# Designing a nanobody against lipoate--protein ligase

The target is lipoate--protein ligase from Methanomassiliicoccales, or possibly one domain of it.

Target sequence: MERRVRVAGGKTLVLDVDCQGEEVVRIRISGDFFFYPEEGLAKLESFLVEEKVWKANDPGAIIADYLSENDLRAVGFGPSDLAFLLRGSKC

Starting nanobody, numbered sequentially along the chain: QVQLVESGGGVVQPGRSLRLSCAASGFTDDKYITGWYRQAPGKQRELVASILLKYSYTNYADSVKGRFTISRDNSKNTMYLQMNSLKPEDTAVYYCATRNPFQGKSGSILHWGQGTQVTVSS

Predicted starting complex, target first:
Amino acid sequence: MERRVRVAGGKTLVLDVDCQGEEVVRIRISGDFFFYPEEGLAKLESFLVEEKVWKANDPGAIIADYLSENDLRAVGFGPSDLAFLLRGSKC
Amino acid sequence: QVQLVESGGGVVQPGRSLRLSCAASGFTDDKYITGWYRQAPGKQRELVASILLKYSYTNYADSVKGRFTISRDNSKNTMYLQMNSLKPEDTAVYYCATRNPFQGKSGSILHWGQGTQVTVSS
Repeated sequence: MERRVRVAGGKTLVLDVDCQGEEVVRIRISGDFFFYPEEGLAKLESFLVEEKVWKANDPGAIIADYLSENDLRAVGFGPSDLAFLLRGSKC
Repeated sequence: QVQLVESGGGVVQPGRSLRLSCAASGFTDDKYITGWYRQAPGKQRELVASILLKYSYTNYADSVKGRFTISRDNSKNTMYLQMNSLKPEDTAVYYCATRNPFQGKSGSILHWGQGTQVTVSS
């Protein structure tokens, strides 16, 4: 399942969610952005699934803290943009 | 050093309730998860319930949803597991543990408690 939003500045953020039945098994993040260090994106994707971040009351706060704790930077989207896509993602 | 001490286990009949406590001493970080795990005889240790402290974000195993509630006392550095409608299948040693969810594959378990026995039998 793919969801997309246009973020500030006209850039696109895409969330691709793989389901096995009603369970989310994989999340992929793509679009018009830079992510530093590059390898951190896959780790963020895994973290979102492992901790089921979309079920939290404030996924944006959890995402923001993940980025800070791991010294990650995203340019082109913020934690609230990703949280918005996550909240609309269900199997 | 962080120490976790579980208490509140015992022997009860099916349908009754118990409340487990996990008292923590030493350093705690509100970004850590405190989880309750259990191990029945001959089985692997399994997650029962967890709370990500900073966000009060809770998760439960399907087998205990609606019957068990994890909570904390903000003033006492103590976590609780309220276990209602207990079944013989809930018989196990229950462990409190902490982990850092922001590192690795959900982080490694940083500390385990000693365990407390819960027995549900007629």

All structures and outcomes here are computed predictions, not measurements.

1. What does G104N do in the binder's CDR3? It is predicted to be neutral. Gly104 only grazes the target's Glu50, while Asn104 rests against the target's Lys43. The new contact brings no evident advantage, and the starting design stays.

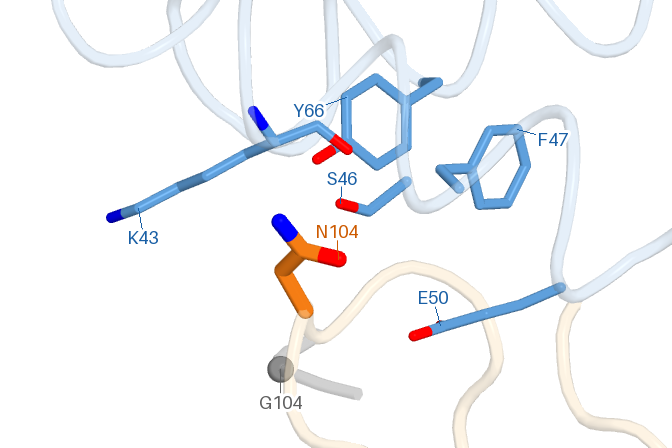
G104N is shown near target Lys43, Phe47 and Glu50, with the old side chain gray, the new one orange and target residues blue. Dashes in these pictures mark polar contacts in a single prediction; the text counts only contacts that most of the models share.

2. How does a mutant with Y57F and N59G in CDR2 and S106G in CDR3 fare? It ranks far lower than the start. Binder Tyr57 hydrogen-bonds to the backbone of target Glu51 and Lys52 and lies against Lys55 and Ala56, whereas binder Asn59 and Ser106 make little or no contact. Phenylalanine lacks tyrosine's hydroxyl, a plausible cause, but the mutant cannot be placed reliably and no substitution is isolated.

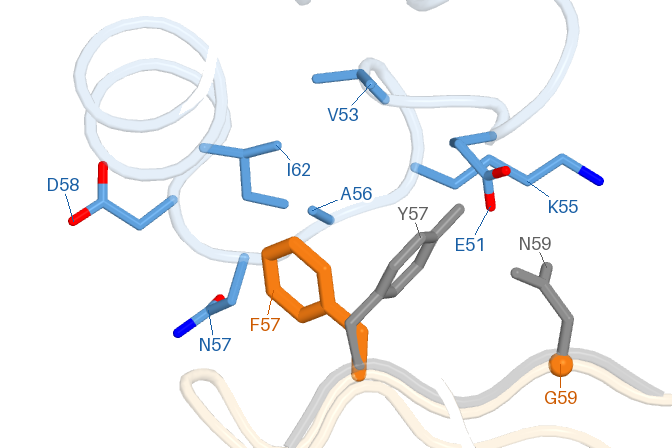
Y57F and N59G are overlaid on the earlier pose, near target Glu51, Lys55 and Ala56.

3. What happens with Y55R and N59D in CDR2 plus F102M in CDR3? The calculation strongly disfavors them. In the starting binder, Tyr55 covers target Ala61, Ile62 and Asp65, and Phe102 sits against target Phe47, Asp65, Tyr66 and Glu69. Removing both rings may leave this helical surface poorly covered, though there is no dependable model of the new contacts.

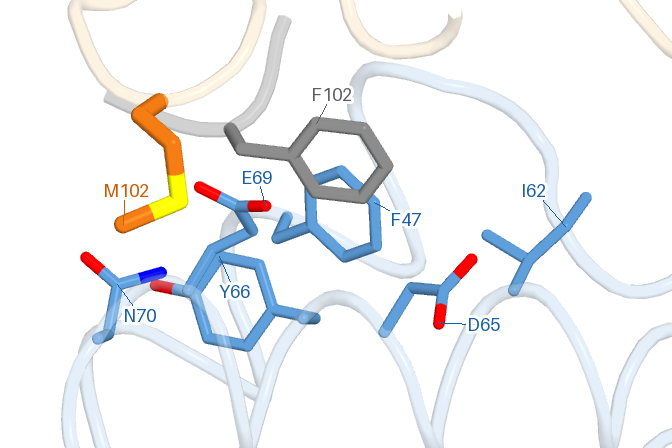
F102M is overlaid on the earlier pose, among target Phe47, Asp65, Tyr66 and Glu69.

4. Where do K54N and Y55W in CDR2, with P101R in CDR3, leave the design? They are predicted to weaken binding greatly, and the mutant's position is uncertain. Binder Lys54 forms a salt bridge with target Asp65 that neutral asparagine cannot make. The other substitutions add bulk where Tyr55 meets the target helix and Pro101 meets target Glu51, so any of the three could contribute.

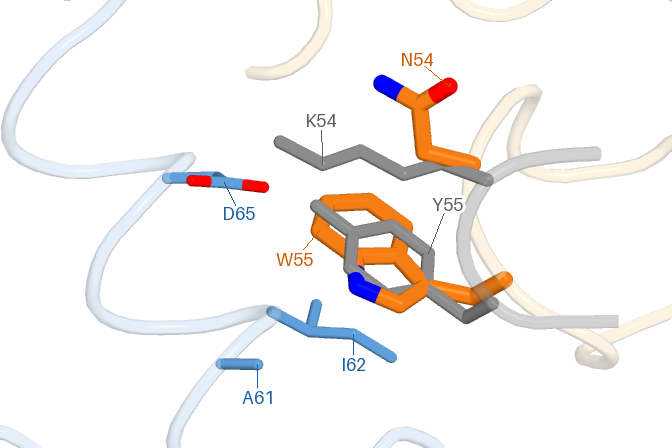
Y55W and K54N appear beside target Ala61, Ile62 and Asp65.

5. What is the effect of T34V in CDR1? It is predicted to be beneficial, and this mutant becomes the best design so far. Neither Thr34 nor Val34 keeps steady contact with the target, but binder Phe102 gains packing against target Ile62. Exchanging a hydroxyl for a methyl group may act indirectly, by adjusting how the binding loops are supported.

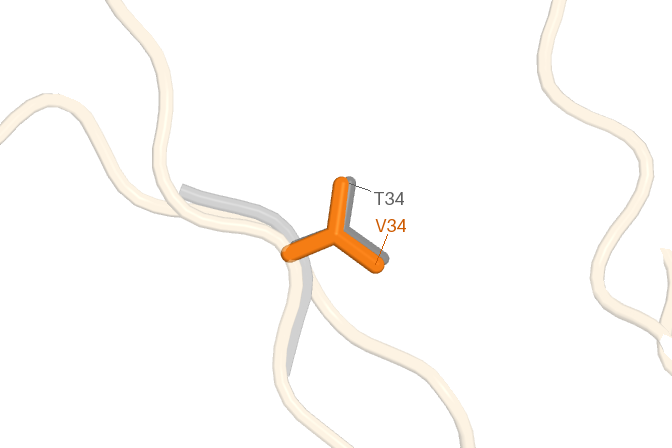
T34V is shown with no target residue close enough to draw.

6. With Val34 in place, how do Y55L in CDR2 and F102M and G104N in CDR3 perform? The mutant ranks far below the best design so far and has no reliable placement. Leucine cannot reproduce the hydroxyl of binder Tyr55, a residue that hydrogen-bonds to target Asp65 and the Ala61 backbone, and methionine lacks Phe102's flat face. Since G104N alone is neutral in the starting design, the lost rings are the likelier cause.

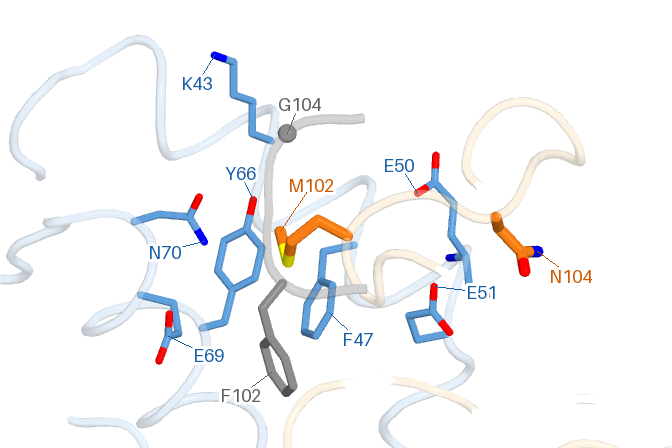
F102M and G104N are overlaid on the earlier pose, near target Lys43, Phe47 and Tyr66.

7. How does the calculation treat P101L in CDR3? It strongly disfavors the substitution. Binder Pro101 rests on target Glu51, while the leucine mutant yields no trustworthy arrangement. Leucine may fit this spot poorly, giving up proline's rigidity without useful packing in return, but the contacts cannot confirm that.

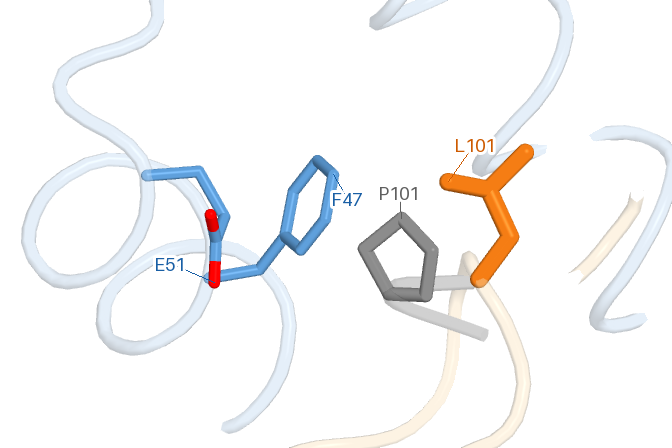
P101L appears next to target Phe47 and Glu51.

8. What follows from S106R in CDR3? It is predicted to weaken binding. In the best design so far, Ser106 hydrogen-bonds to target Glu50 and Glu51, but Arg106 finds no steady partner. Packing is also lost between binder Tyr55 and target Asp65, and between binder Phe102 and target Ile62. Despite its complementary charge, arginine may be too long for this position.

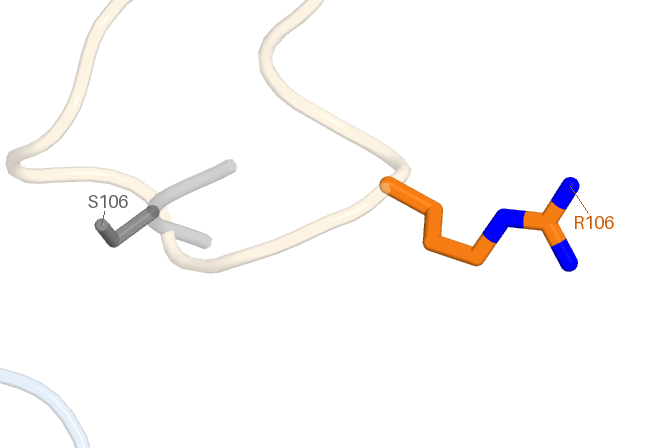
S106R is shown with the old binder overlaid on the new pose and no target residue near enough to draw.

9. What if Y55I and Y57I in CDR2 accompany R99Y in CDR3? The combination is predicted to be highly deleterious. Isoleucine has neither the ring nor the hydroxyl of the two binder tyrosines, and Tyr99 cannot replace Arg99's salt bridge to target Glu51. The mutant has no convincing modelled complex, and these losses cannot be separated.

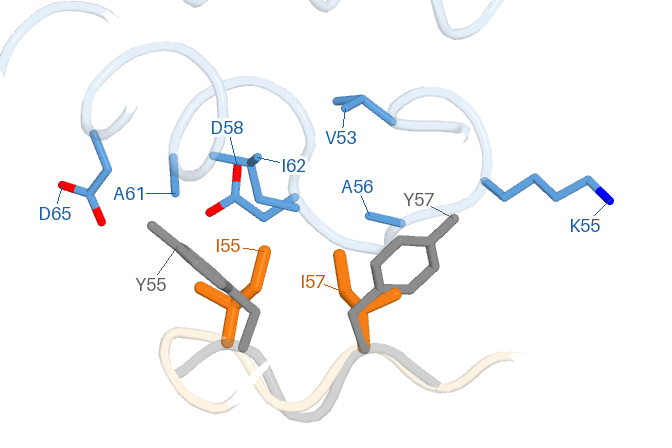
Y57I and Y55I are overlaid on the earlier pose, near target Lys55, Ala56, Ile62 and Asp65.

10. How does R99G in CDR3 fare on its own? It ranks far lower than the best design so far. The salt bridge to target Glu51 disappears, and Gly99 makes no lasting contact. Binder Ser106 also loses its hydrogen bond to that glutamate, and binder Tyr55 its packing on target Asp65. Arg99 thus appears both to pair with the acid and to steady other contacts.

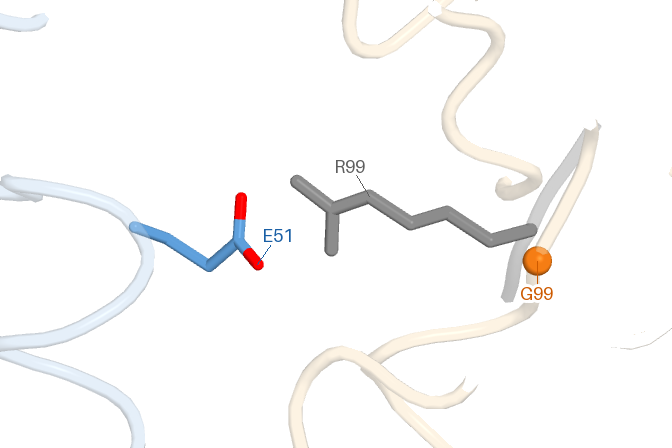
R99G is shown with target Glu51.

11. What do P101F, F102Y and K105R do together in CDR3? They are predicted to strengthen binding, and all three join Val34 in the best design so far. Where Pro101 meets only target Glu51, Phe101 also reaches the hydrophobic Phe47 and Ile62. Tyr102 gives up those two target residues but adds a hydrogen bond to Asp65, keeping its other contacts. Unlike Lys105, which has no steady partner, Arg105 forms a salt bridge with target Glu51 and both packs against and hydrogen-bonds to Glu50. Elsewhere, binder Tyr57 reaches target Ile62 and binder Asn59 bonds to the target's Glu51 backbone, while binder Ser106 loses its hydrogen bonds and binder Asp62 nears the like-charged target Glu23. Fuller packing and new polar pairings probably outweigh these costs, but no single substitution can take the credit.

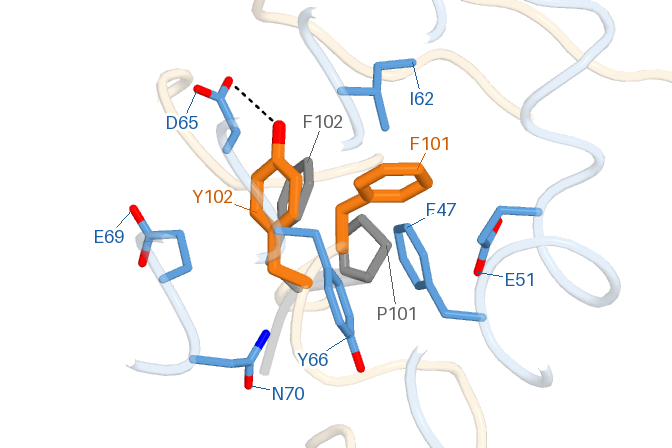
F102Y and P101F appear among target Phe47, Glu51, Ile62, Asp65 and Tyr66.

12. Where does Y32N in CDR1 rank? It ranks higher than the best design so far and is carried forward. Neither Tyr32 nor Asn32 touches the target consistently, and binder Tyr57 loses its packing on target Ile62. The contacts do not explain the gain.

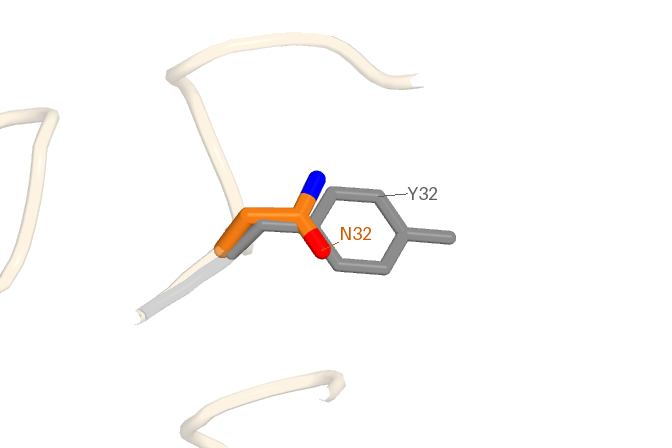
Y32N is shown with no target residue within drawing range.

13. What comes of L52F in CDR2? The calculation disfavors it, so Leu52 stays. Leucine lies against target Ile62, whereas Phe52 holds no steady contact. The larger, stiffer ring probably fits this spot less well, although both side chains are hydrophobic.

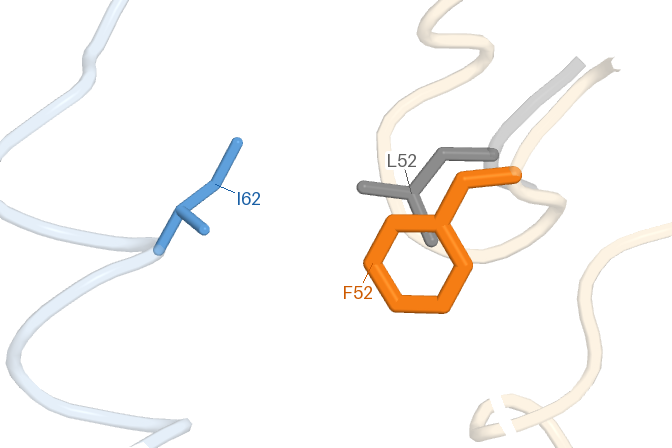
L52F appears beside target Ile62.

14. How does Y57H in CDR2 affect the design? It is predicted to weaken binding sharply. Yet His57, like Tyr57, hydrogen-bonds to the backbone of target Glu51 and Lys52 and rests on Lys55 and Ala56, and binder Asn59 even gains packing on target Lys52. The contacts leave the drop unexplained, though the smaller, more polar ring may make the same interactions less well.

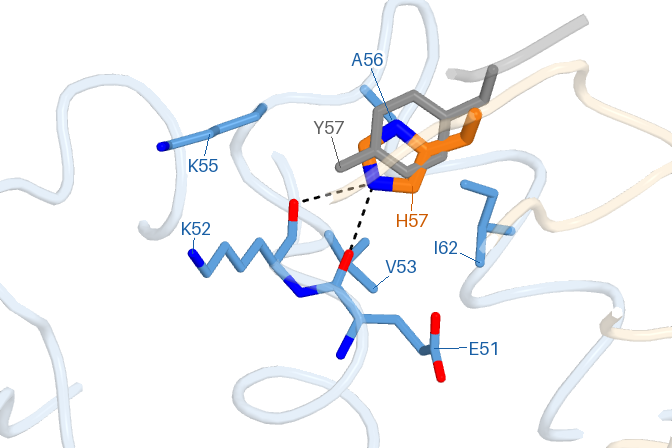
Y57H is shown near target Glu51, Lys52, Lys55 and Ala56.

15. What results when L52F and Y57H in CDR2 are combined with Y102S in CDR3? The mutant ranks far lower. Phe52 does reach target Ile62 here, and His57 keeps the tyrosine's contacts, but Ser102 only brushes target Tyr66, Glu69 and Asn70 and loses Asp65. Despite some new CDR2 contacts, binder Phe101 leaves target Glu51, and binder Lys65 approaches the like-charged target Lys52. Both CDR2 substitutions are disfavored alone, so the share due to Y102S is unknown.

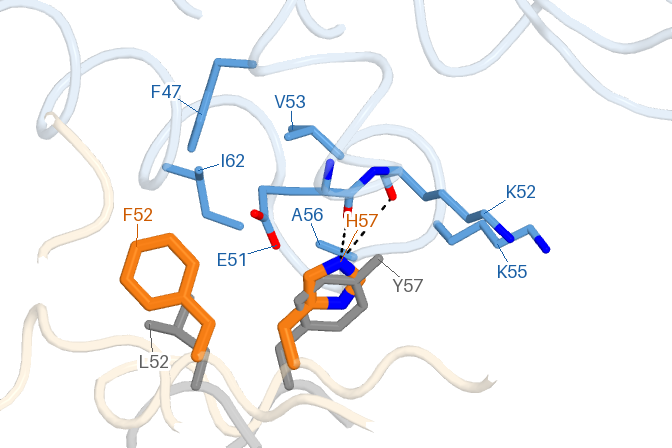
Y57H and L52F appear near target Glu51, Lys52, Lys55 and Ile62.

16. What does G104P do in CDR3? It is predicted to be strongly deleterious and is not kept. Gly104 scarcely meets target Glu50 and Pro104 has no steady contact, so little direct interaction is lost. Because asparagine is tolerated here in the starting design, the loop may need a backbone shape that proline's ring forbids.

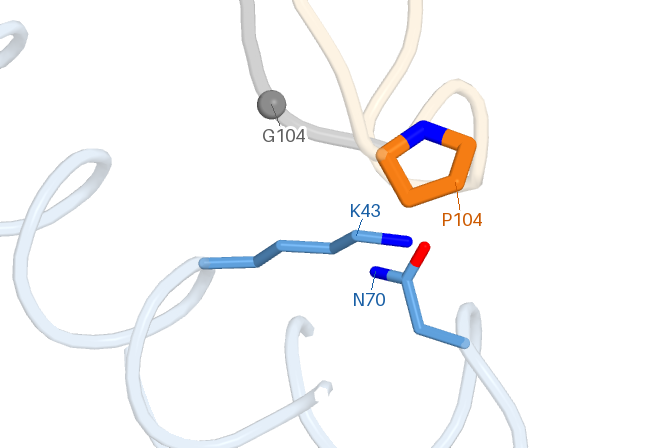
G104P is shown near target Lys43 and Asn70, with the old binder overlaid on the new pose.

The best design overall is mutant 12, carrying Y32N, T34V, P101F, F102Y and K105R. It ranks far higher than the start, and its interface is predicted with confidence.

Final sequence: QVQLVESGGGVVQPGRSLRLSCAASGFTDDKNIVGWYRQAPGKQRELVASILLKYSYTNYADSVKGRFTISRDNSKNTMYLQMNSLKPEDTAVYYCATRNFYQGRSGSILHWGQGTQVTVSS

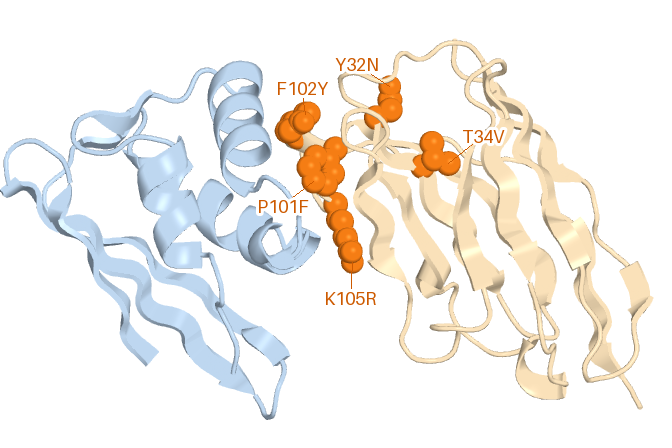
The whole final complex shows the target in pale blue, the binder in pale orange and the side chains that differ from the start as orange spheres.

Against this target, the predictions favor aromatic side chains on a largely helical surface, with positive charges paired to its acids. In CDR2, they favor Tyr55 against target Ala61, Ile62 and Asp65, Tyr57 bonded to the backbone of target Glu51 and Lys52, and Leu52 on target Ile62. In CDR3, they favor a set of three: Phe101 over target Phe47 and Ile62, Tyr102 along target Asp65, Tyr66 and Glu69, and Arg105 at target Glu50 and Glu51. Among the salt bridges, binder Arg99 to target Glu51 has the most direct support. Binder Lys54 and Lys31 pair with target Asp65 and Glu69 respectively, though neither is tested alone. Away from direct contact, the calculation prefers Asn32 and Val34 in the binder.

The predictions argue against removing the binder's Arg99 or stripping several interface rings at once. They also disfavor phenylalanine at binder position 52, histidine at 57, leucine at 101, proline at 104 and arginine at 106. Added charge or bulk appears to help only where the side chain fits and reaches a partner.